Q: What surface of the target does the binder cover?

A: A patch of helices, strands and loops on a Lactobacillus protein containing a solute-binding protein family 3/N-terminal domain. The binder is a nanobody, and it reaches this patch with its framework as well as its CDR loops.

Q: Here are the starting sequences.

Target: MTSQRKKKVAFSRSYLRNRQVLVVKKSSGIKSFDQMKGQAIGAQSGSTAQIWLDGSQKVIKPKSKVLYDTIPSAFLDLNAGRIKGILLDENYAEYYIKHEADSKSYQVILNKEVPEDLFAVGMRKSDKNLKKKINQALAELQANGTLAKINQKWFGQKSNYLGKVD

Nanobody: QVKLEESGGGLVQAGRSLRLSCAASEHFDGLYLIGWFRQAPGKERESVAVIFMNGGRPSYADSVKGRFTISRDNAKKTLYLQMNSLKPEDTAVYYCAASPPGRINKFSWGQGTQVTVSS

Computed backbone of the complex, before any changes:
């Protein structure tokens, strides 16, 4: 009974999406998670990417997993060819690649079977007028680019994503 | 910052069971995740079992699936790891870890509890 009452929460449109992505060099020719089979893959130690790689994953079967304290260290190895891909958060990947001088040399690969995390404003289901106002404000922030600035400032993830109205 | 304290480690024979506990200083509701990691001598720390607060099934490392079960008691702010059919390769320091508020990949760590599995 108590757990069922905790489901009395309504949510706004999601204003941030985070999921794991695979970053490879374009020169590698890798275009899918499946093509990482038998290759070395990097991830940050103590990250959700590491958790995903440690679990049973039928989408990626790498030969080895290399853990890094920092994402820049993983990119150095990727550039040197010591690993063939990096698994990391989508928004982190986009932020980091944008700040690299040779950002055009990387490919970001998605996979539908990787779970995504959605961030939204929670409120009481009875607050339907508030929900409409919040959704309208989110749409305005997306349209003028402010949503991306807010997500960068507070989450380190410059993203203008906005989920659809359900 | 959430504080985490592990307990329940010790010496145990292979094939036996052990239950680890992790006491948290705060309710789990504000966390993104909480879970167990382990580090064997000379090896990198690896995830063992993790609960994500957005729901879904716990994530388990392939090496422990079917043998280990993660669970929690929200009222006691306590995370558990039931470890059955223990093997010598399960010998490690076991750490409780949680994501801090506002950062998905910034974990708070306990000090660890030693588990030693003898043949």
């Amino acid at each position: 009974m108590t757990s069922q009452r905790k489901k009395k929460v309504a949510f706004s449109r999601s204003y941030l999406r985070n999921r794991q992505v695979l970053v490879v060099k374009k020169s590698s020719g890798i275009k899918s998670f499946d093509q990482m089979k038998g290759q070395a893959i990097g991830a940050q130690s103590g990250s959700t990417a590491q958790i995903w790689l440690d679990g049973s994953q039928k989408v990626i079967k790498p030969k080895s997993k290399v853990l890094y304290d920092t994402i820049p260290s993983a990119f150095l190895d990727l550039n040197a060819g010591r690993i063939k891909g990096i698994l990391l958060d989508e928004n982190y990947a986009e932020y980091y690649i944008k700040h690299e001088a040779d950002s055009k040399s990387y490919q970001v690969i998605l996979n539908k079977e990787v779970p995504e995390d959605l961030f939204a404003v929670g409120m009481r289901k009875s607050d339907k007028n508030l929900k409409k106002k919040i959704n309208q404000a989110l749409a305005e922030l997306q349209a003028n680019g402010t949503l991306a600035k807010i997500n960068q400032k507070w989450f380190g993830q410059k993203s203008n994503y906005l989920g659809k109205v359900d | 910052q959430v504080k985490l304290e592990e307990s329940g480690g010790g010496l145990v024979q292979a094939g036996r069971s052990l239950r680890l506990s992790c006491a948290a200083s705060e309710h789990f509701d504000g966390l993104y995740l909480i879970g167990w990691f382990r580090q064997a001598p000379g090896k990198e720390r690896e995830s063992v079992a993790v609960i994500f607060m957005n729901g879904g099934r716990p994530s388990y490392a392939d090496s422990v699936k079917g043998r280990f079960t993660i669970s929690r008691d929200n009222a006691k702010k306590t995370l558990y790891l039931q470890m059955n059919s223990l093997k010598p390769e399960d010998t490690a320091v076991y750490y409780c870890a949680a994501s801090p508020p506002g950062r998905i990949n910034k974990f708070s760590w306990g000090q660890g509890t030693q588990v030693t599995v003898s043949s």

How should I read the results?

A: All structures and binding effects here are computed, not measured. Each mutant is made from the best design so far and compared with it. Numbering runs sequentially along each chain, without an antibody scheme.

Q: Does N105H, in CDR3, damage binding to the target?

A: It does; predicted binding suffers. The binder's N105 rests against target S47 and hydrogen-bonds to target T48 and D89. With histidine, the model cannot place the nanobody reliably. A bulkier ring probably fits poorly among polar partners that suit a small amide.

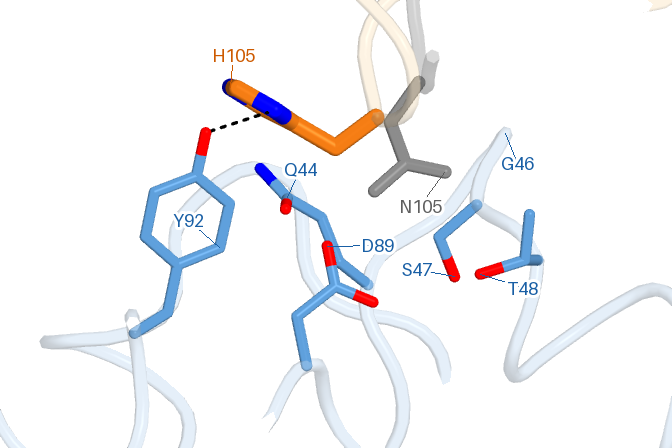
N105H near target S47, T48 and D89, with the old side chain in gray, the new one in orange and target residues in blue. Throughout, dashed lines are the polar contacts of just the one model drawn; only those that persist from model to model count as bonds in the text.

Q: How does R103S, also in CDR3, alter the way the binder recognises the target?

A: Predicted recognition worsens. The binder's R103 has no consistent contact with the target, yet the serine mutant has no dependable binding position. The contacts don't explain the loss.

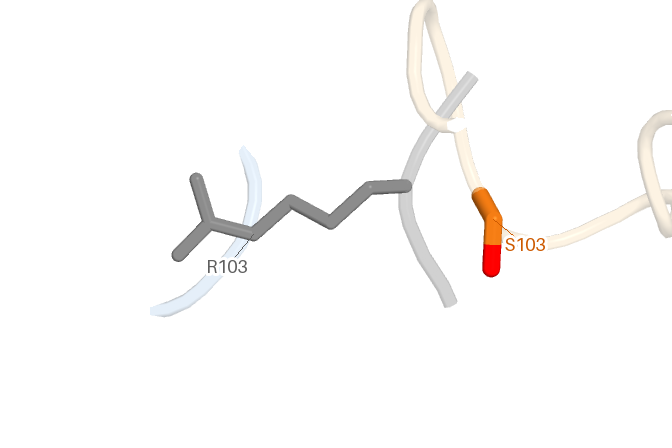
R103S, with no target residue near enough to draw.

Q: Is the N54R version, changed in CDR2, a better binder than the best design so far?

A: No, it is predicted to be much poorer. The binder's N54 hydrogen-bonds to target D117, and with arginine the docking becomes uncertain. An opposite charge might seem ideal for an aspartate, but the long side chain may not fit with the loop as it sits in this design.

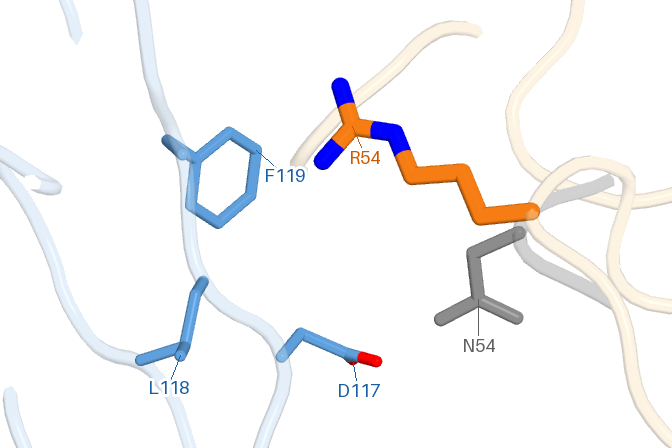
N54R laid onto the earlier design's pose, near target D117, L118 and F119.

Q: Is the Y32V mutant, in CDR1, a weaker or stronger partner for the target?

A: Much weaker, by the prediction. The binder's Y32 both lies against target D117 and hydrogen-bonds to it. Valine has neither the reach nor the hydroxyl, which may be why no convincing complex emerges.

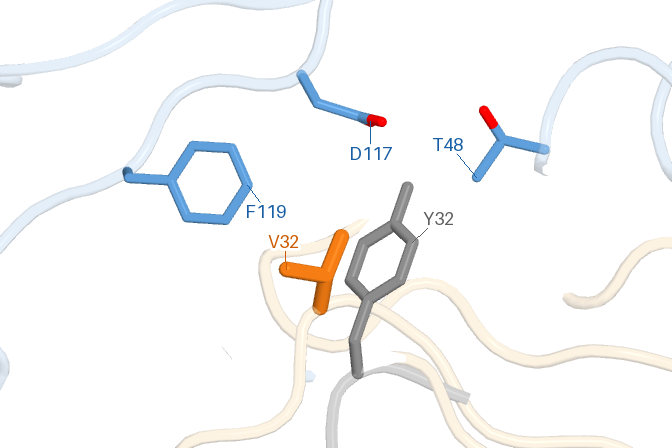
Y32V near target T48, D117 and F119.

Q: Does V50L, in CDR2, harm binding?

A: It does; modelled binding suffers badly. The binder's V50 sits against target I51, as do its F37, S47, F52 and F107. Leucine is also hydrophobic, but the mutant's placement is unreliable. The likely reading is that this cluster has little room for a longer, differently branched side chain.

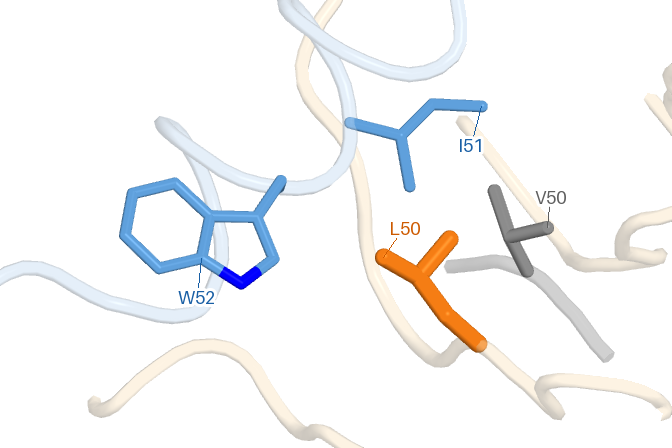
V50L near target I51 and W52.

Q: What does P58L, in CDR2, do to recognition?

A: Predicted recognition improves greatly. Neither proline nor leucine keeps a steady hold on the target here, but the neighbours change. The binder's R57 now leans on target P115 and forms a salt bridge with D117, while its N54 leaves D117 to hydrogen-bond with the backbone of target L118. Removing proline's backbone constraint plausibly lets the loop settle differently. The P58L mutant becomes the best design so far, and the mutation is carried forward.

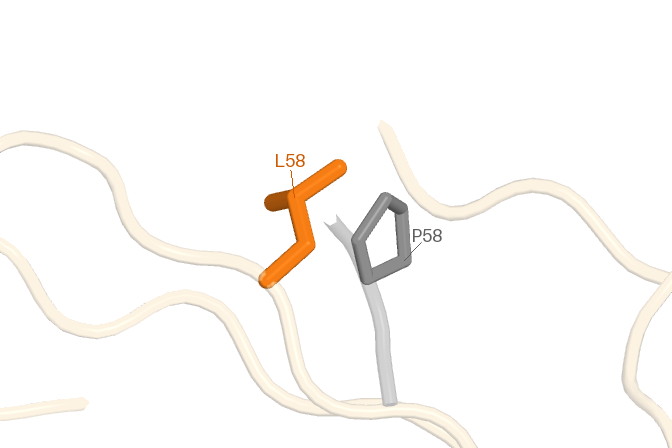
P58L, with no target residue close enough to appear.

Q: With P58L in place, does N54S make a better binder?

A: No, they are predicted to be on par. The binder's N54 bonds to the backbone of target L118, whereas the shorter serine only grazes L118 and M1. That hydrogen bond seems dispensable. With no clear gain, asparagine stays.

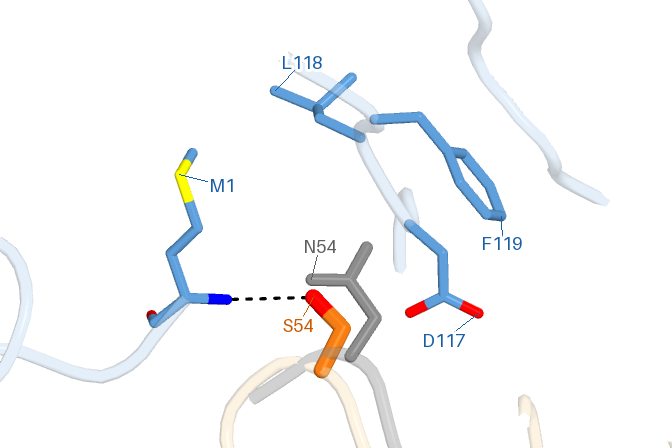
N54S near target M1, D117, L118 and F119.

Q: Is F107L, in CDR3, a weaker or stronger partner?

A: Apparently neither, in the model. The binder's F107 covers target G46, S47 and I51, and leucine retains only G46. Elsewhere, binder Y32 gains packing against target T48, and binder S47 loses its packing against target D54. These shifts may balance out, so the ring does not look essential. The mutation is not kept.

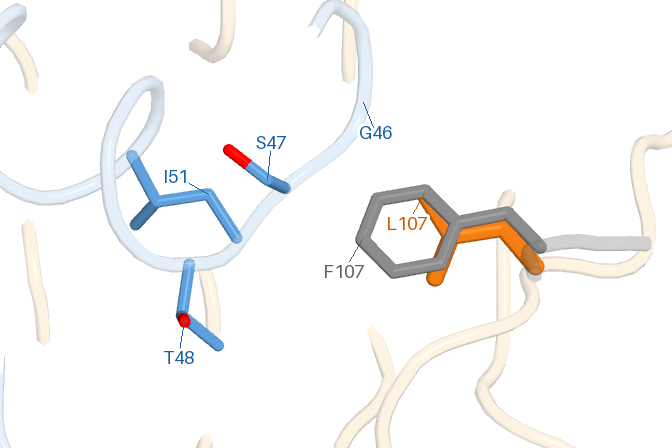
F107L near target G46, S47, T48 and I51.

Q: Does G102L, in CDR3, damage binding?

A: It doesn't; computed binding is stable. The binder's G102 makes a backbone-to-backbone hydrogen bond with target G156. Leucine instead nestles against the target's aromatic W154 and F155. This looks like an even trade of a polar contact for hydrophobic packing, and glycine remains.

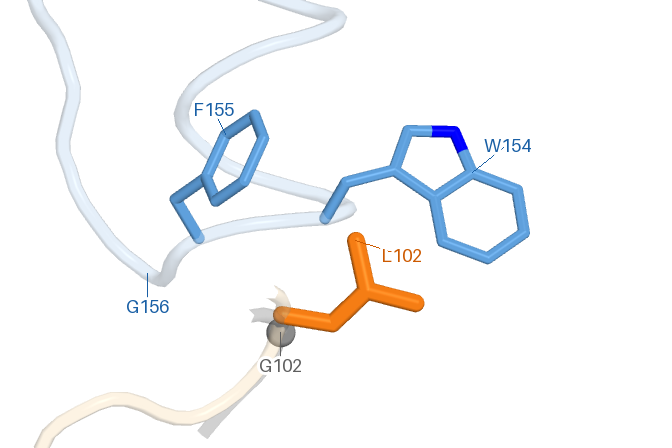
G102L near target W154, F155 and G156.

Q: How does P101A, next door, alter recognition?

A: Predicted recognition is essentially unchanged. The binder's P101 rests on target F155, which the smaller alanine hardly reaches. That packing appears to contribute little, and the best design so far keeps its proline.

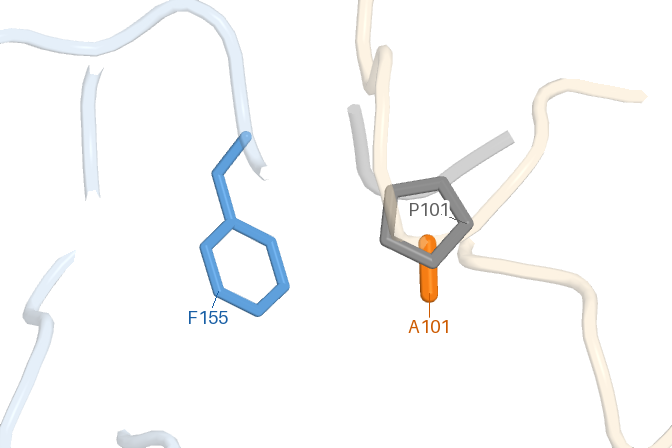
P101A near target F155.

Q: Is the F52L version, in CDR2, a better binder than the best design so far?

A: No, it is expected to be far poorer. The binder's F52 presses against target I51, while leucine makes no lasting contact with the target. Hydrophobic character alone seems insufficient, and the reach and flat face of the ring probably matter.

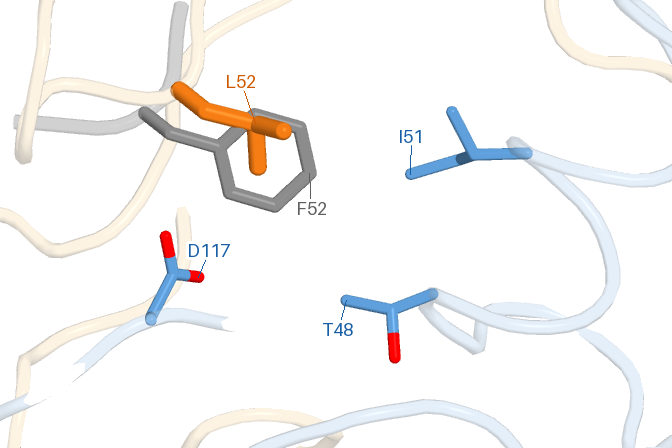
F52L near target T48, I51 and D117.

Q: Is R57K, in CDR2, a weaker or stronger partner?

A: Far weaker, the model suggests. The binder's R57 lies along target P115 and pairs with D117. Lysine keeps the positive charge, but it loses the salt bridge and only brushes P115. Binder N54 also loses its bond to the target's L118 backbone, and binder S47 its packing on target D54. Arginine's longer reach and broad, flat tip may be what let it engage P115 and D117 together.

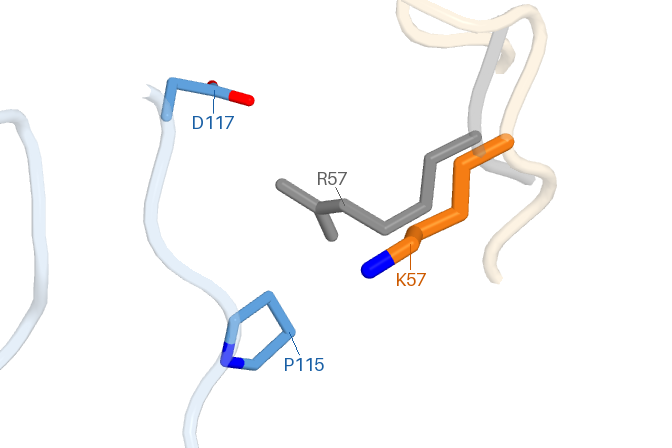
R57K near target P115 and D117.

Q: Does R103K, in CDR3, hurt binding?

A: It does; predicted binding suffers. Arginine and lysine alike only skim target F155, and the mutant even adds packing between binder Y32 and target T48, so the contacts again offer no explanation. Since serine also fares worse here, arginine may do something beyond supplying charge, perhaps supporting the loop's shape.

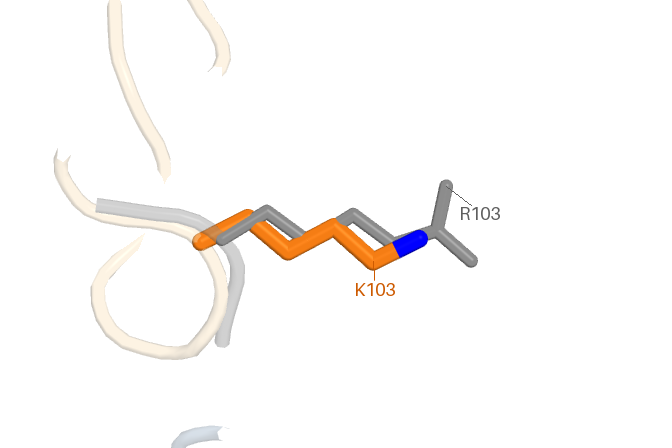
R103K, with no target residue within drawing range.

Q: How does N54R alter recognition now that the binder carries P58L?

A: Predicted recognition improves. The binder's N54 bonds to the backbone of target L118, and arginine gives that up to lie against the ring of target F119. The same mutation is strongly unfavorable in the starting design, so P58L makes the difference, perhaps by repositioning CDR2 so that a long side chain has room. Serine's neutral result fits the idea that the surrendered bond costs little. The best design so far now carries both P58L and N54R.

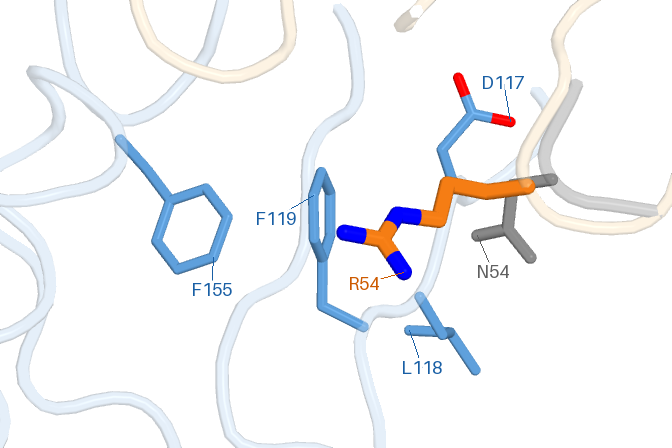
N54R near target D117, L118, F119 and F155.

Q: Does F52N, in CDR2, make a better binder than that design?

A: No, a far poorer one in the prediction. The binder's F52 packing on target I51 gives way to a hydrogen bond from asparagine to target D117. The framework shifts too: binder A61 comes off target D54, and binder D62 loses its packing on target G55 and its bond to the Q57 backbone, while gaining packing on S56. As with leucine, losing the ring against I51 seems costly, and a new polar contact does not make up for it.

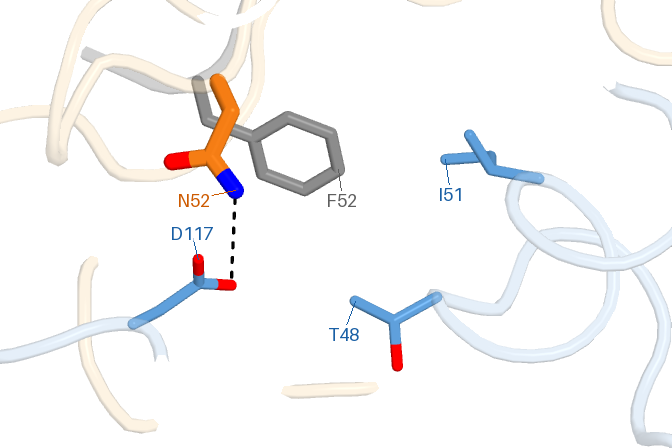
F52N near target T48, I51 and D117.

Q: Is G56N, in the same loop, a weaker or stronger partner?

A: Neither, as modelled. The binder has no persistent target contact at this position with glycine or asparagine. The loop seems to tolerate the added side chain without benefiting, so glycine stays.

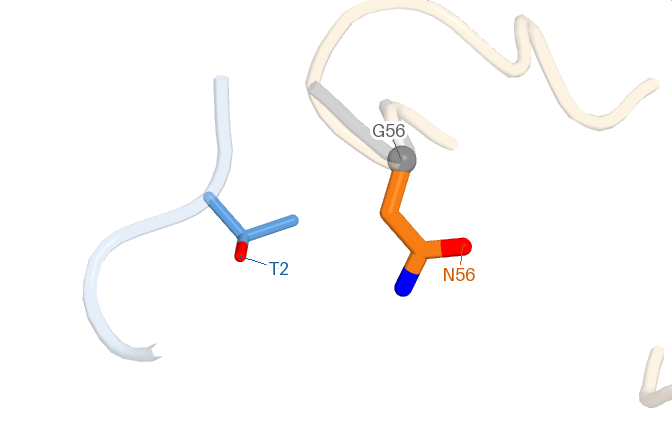
G56N near target T2.

Q: Does N105D, in CDR3, damage binding?

A: It does; computed binding suffers severely. The binder's N105 packs against target S47 and hydrogen-bonds to D89 and to both the side chain and backbone of T48. Aspartate loses all of this and makes only glancing contact with target G46 and Y92. Binder D62 also shifts from target G55 and Q57 to S56. Aspartate is close to asparagine in size, but it lacks the amide's hydrogen-bond donor and is probably repelled by D89. Together with the histidine result, this suggests the site needs both compact shape and a neutral donor.

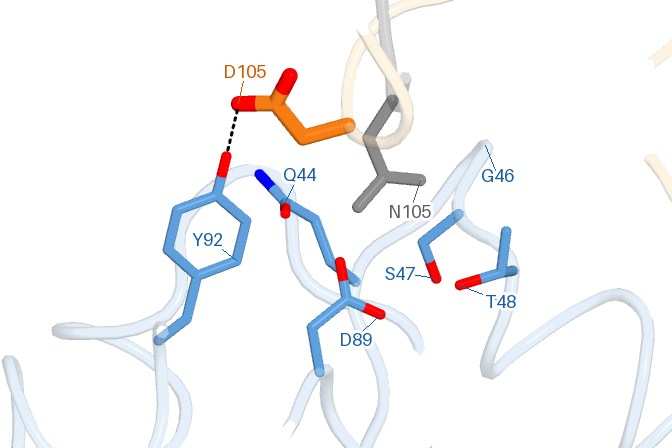
N105D near target G46, S47, T48, D89 and Y92.

Q: Which design comes out best overall?

A: The one with P58L and N54R. It is predicted to bind far better than the starting nanobody, and its interface is modelled with confidence.

Its sequence: QVKLEESGGGLVQAGRSLRLSCAASEHFDGLYLIGWFRQAPGKERESVAVIFMRGGRLSYADSVKGRFTISRDNAKKTLYLQMNSLKPEDTAVYYCAASPPGRINKFSWGQGTQVTVSS

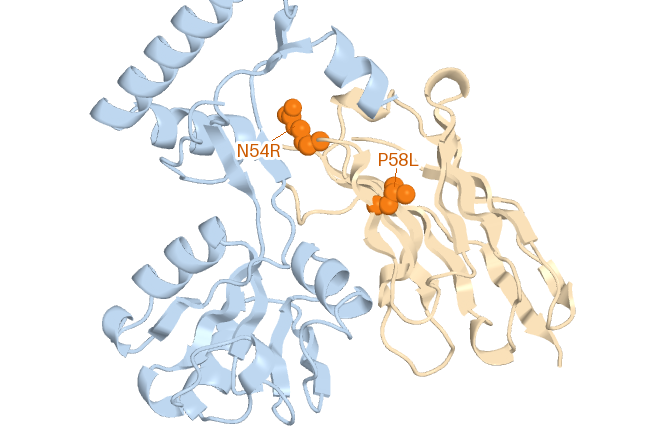
The whole final complex, with the target in pale blue, the binder in pale orange and the side chains that differ from the start as orange spheres.

Q: What does this target want from a binder?

A: The predictions favor close hydrophobic packing around target I51, with a compact valine at binder position 50 and an aromatic ring at 52. Beside target T48 and D89, they favor asparagine's small neutral amide at 105. Around target D117, they favor tyrosine at 32, which in the final design also reaches target N18 and F119, and arginine at 57 for the salt bridge. Leucine in place of proline at 58 appears to set up that bridge, and with it present, arginine at 54 adds packing on target F119. Arginine is also preferred at 103, for reasons the contacts leave open.

The binder's framework contributes as well, with E44 against target L67, R45 bonded to Q50, and S47, A61, D62 and K65 along the target's stretch from D54 to Q57, though no mutant tests these positions. Binder positions 56, 101, 102 and 107 each tolerate the replacement tried, without a clear gain.

The predictions argue against lengthening the side chain at 50, removing the ring at 32 or 52, placing histidine or a negative charge at 105, and using arginine at 54 while proline remains at 58. They also warn against treating lysine as a stand-in for arginine at 57 or 103.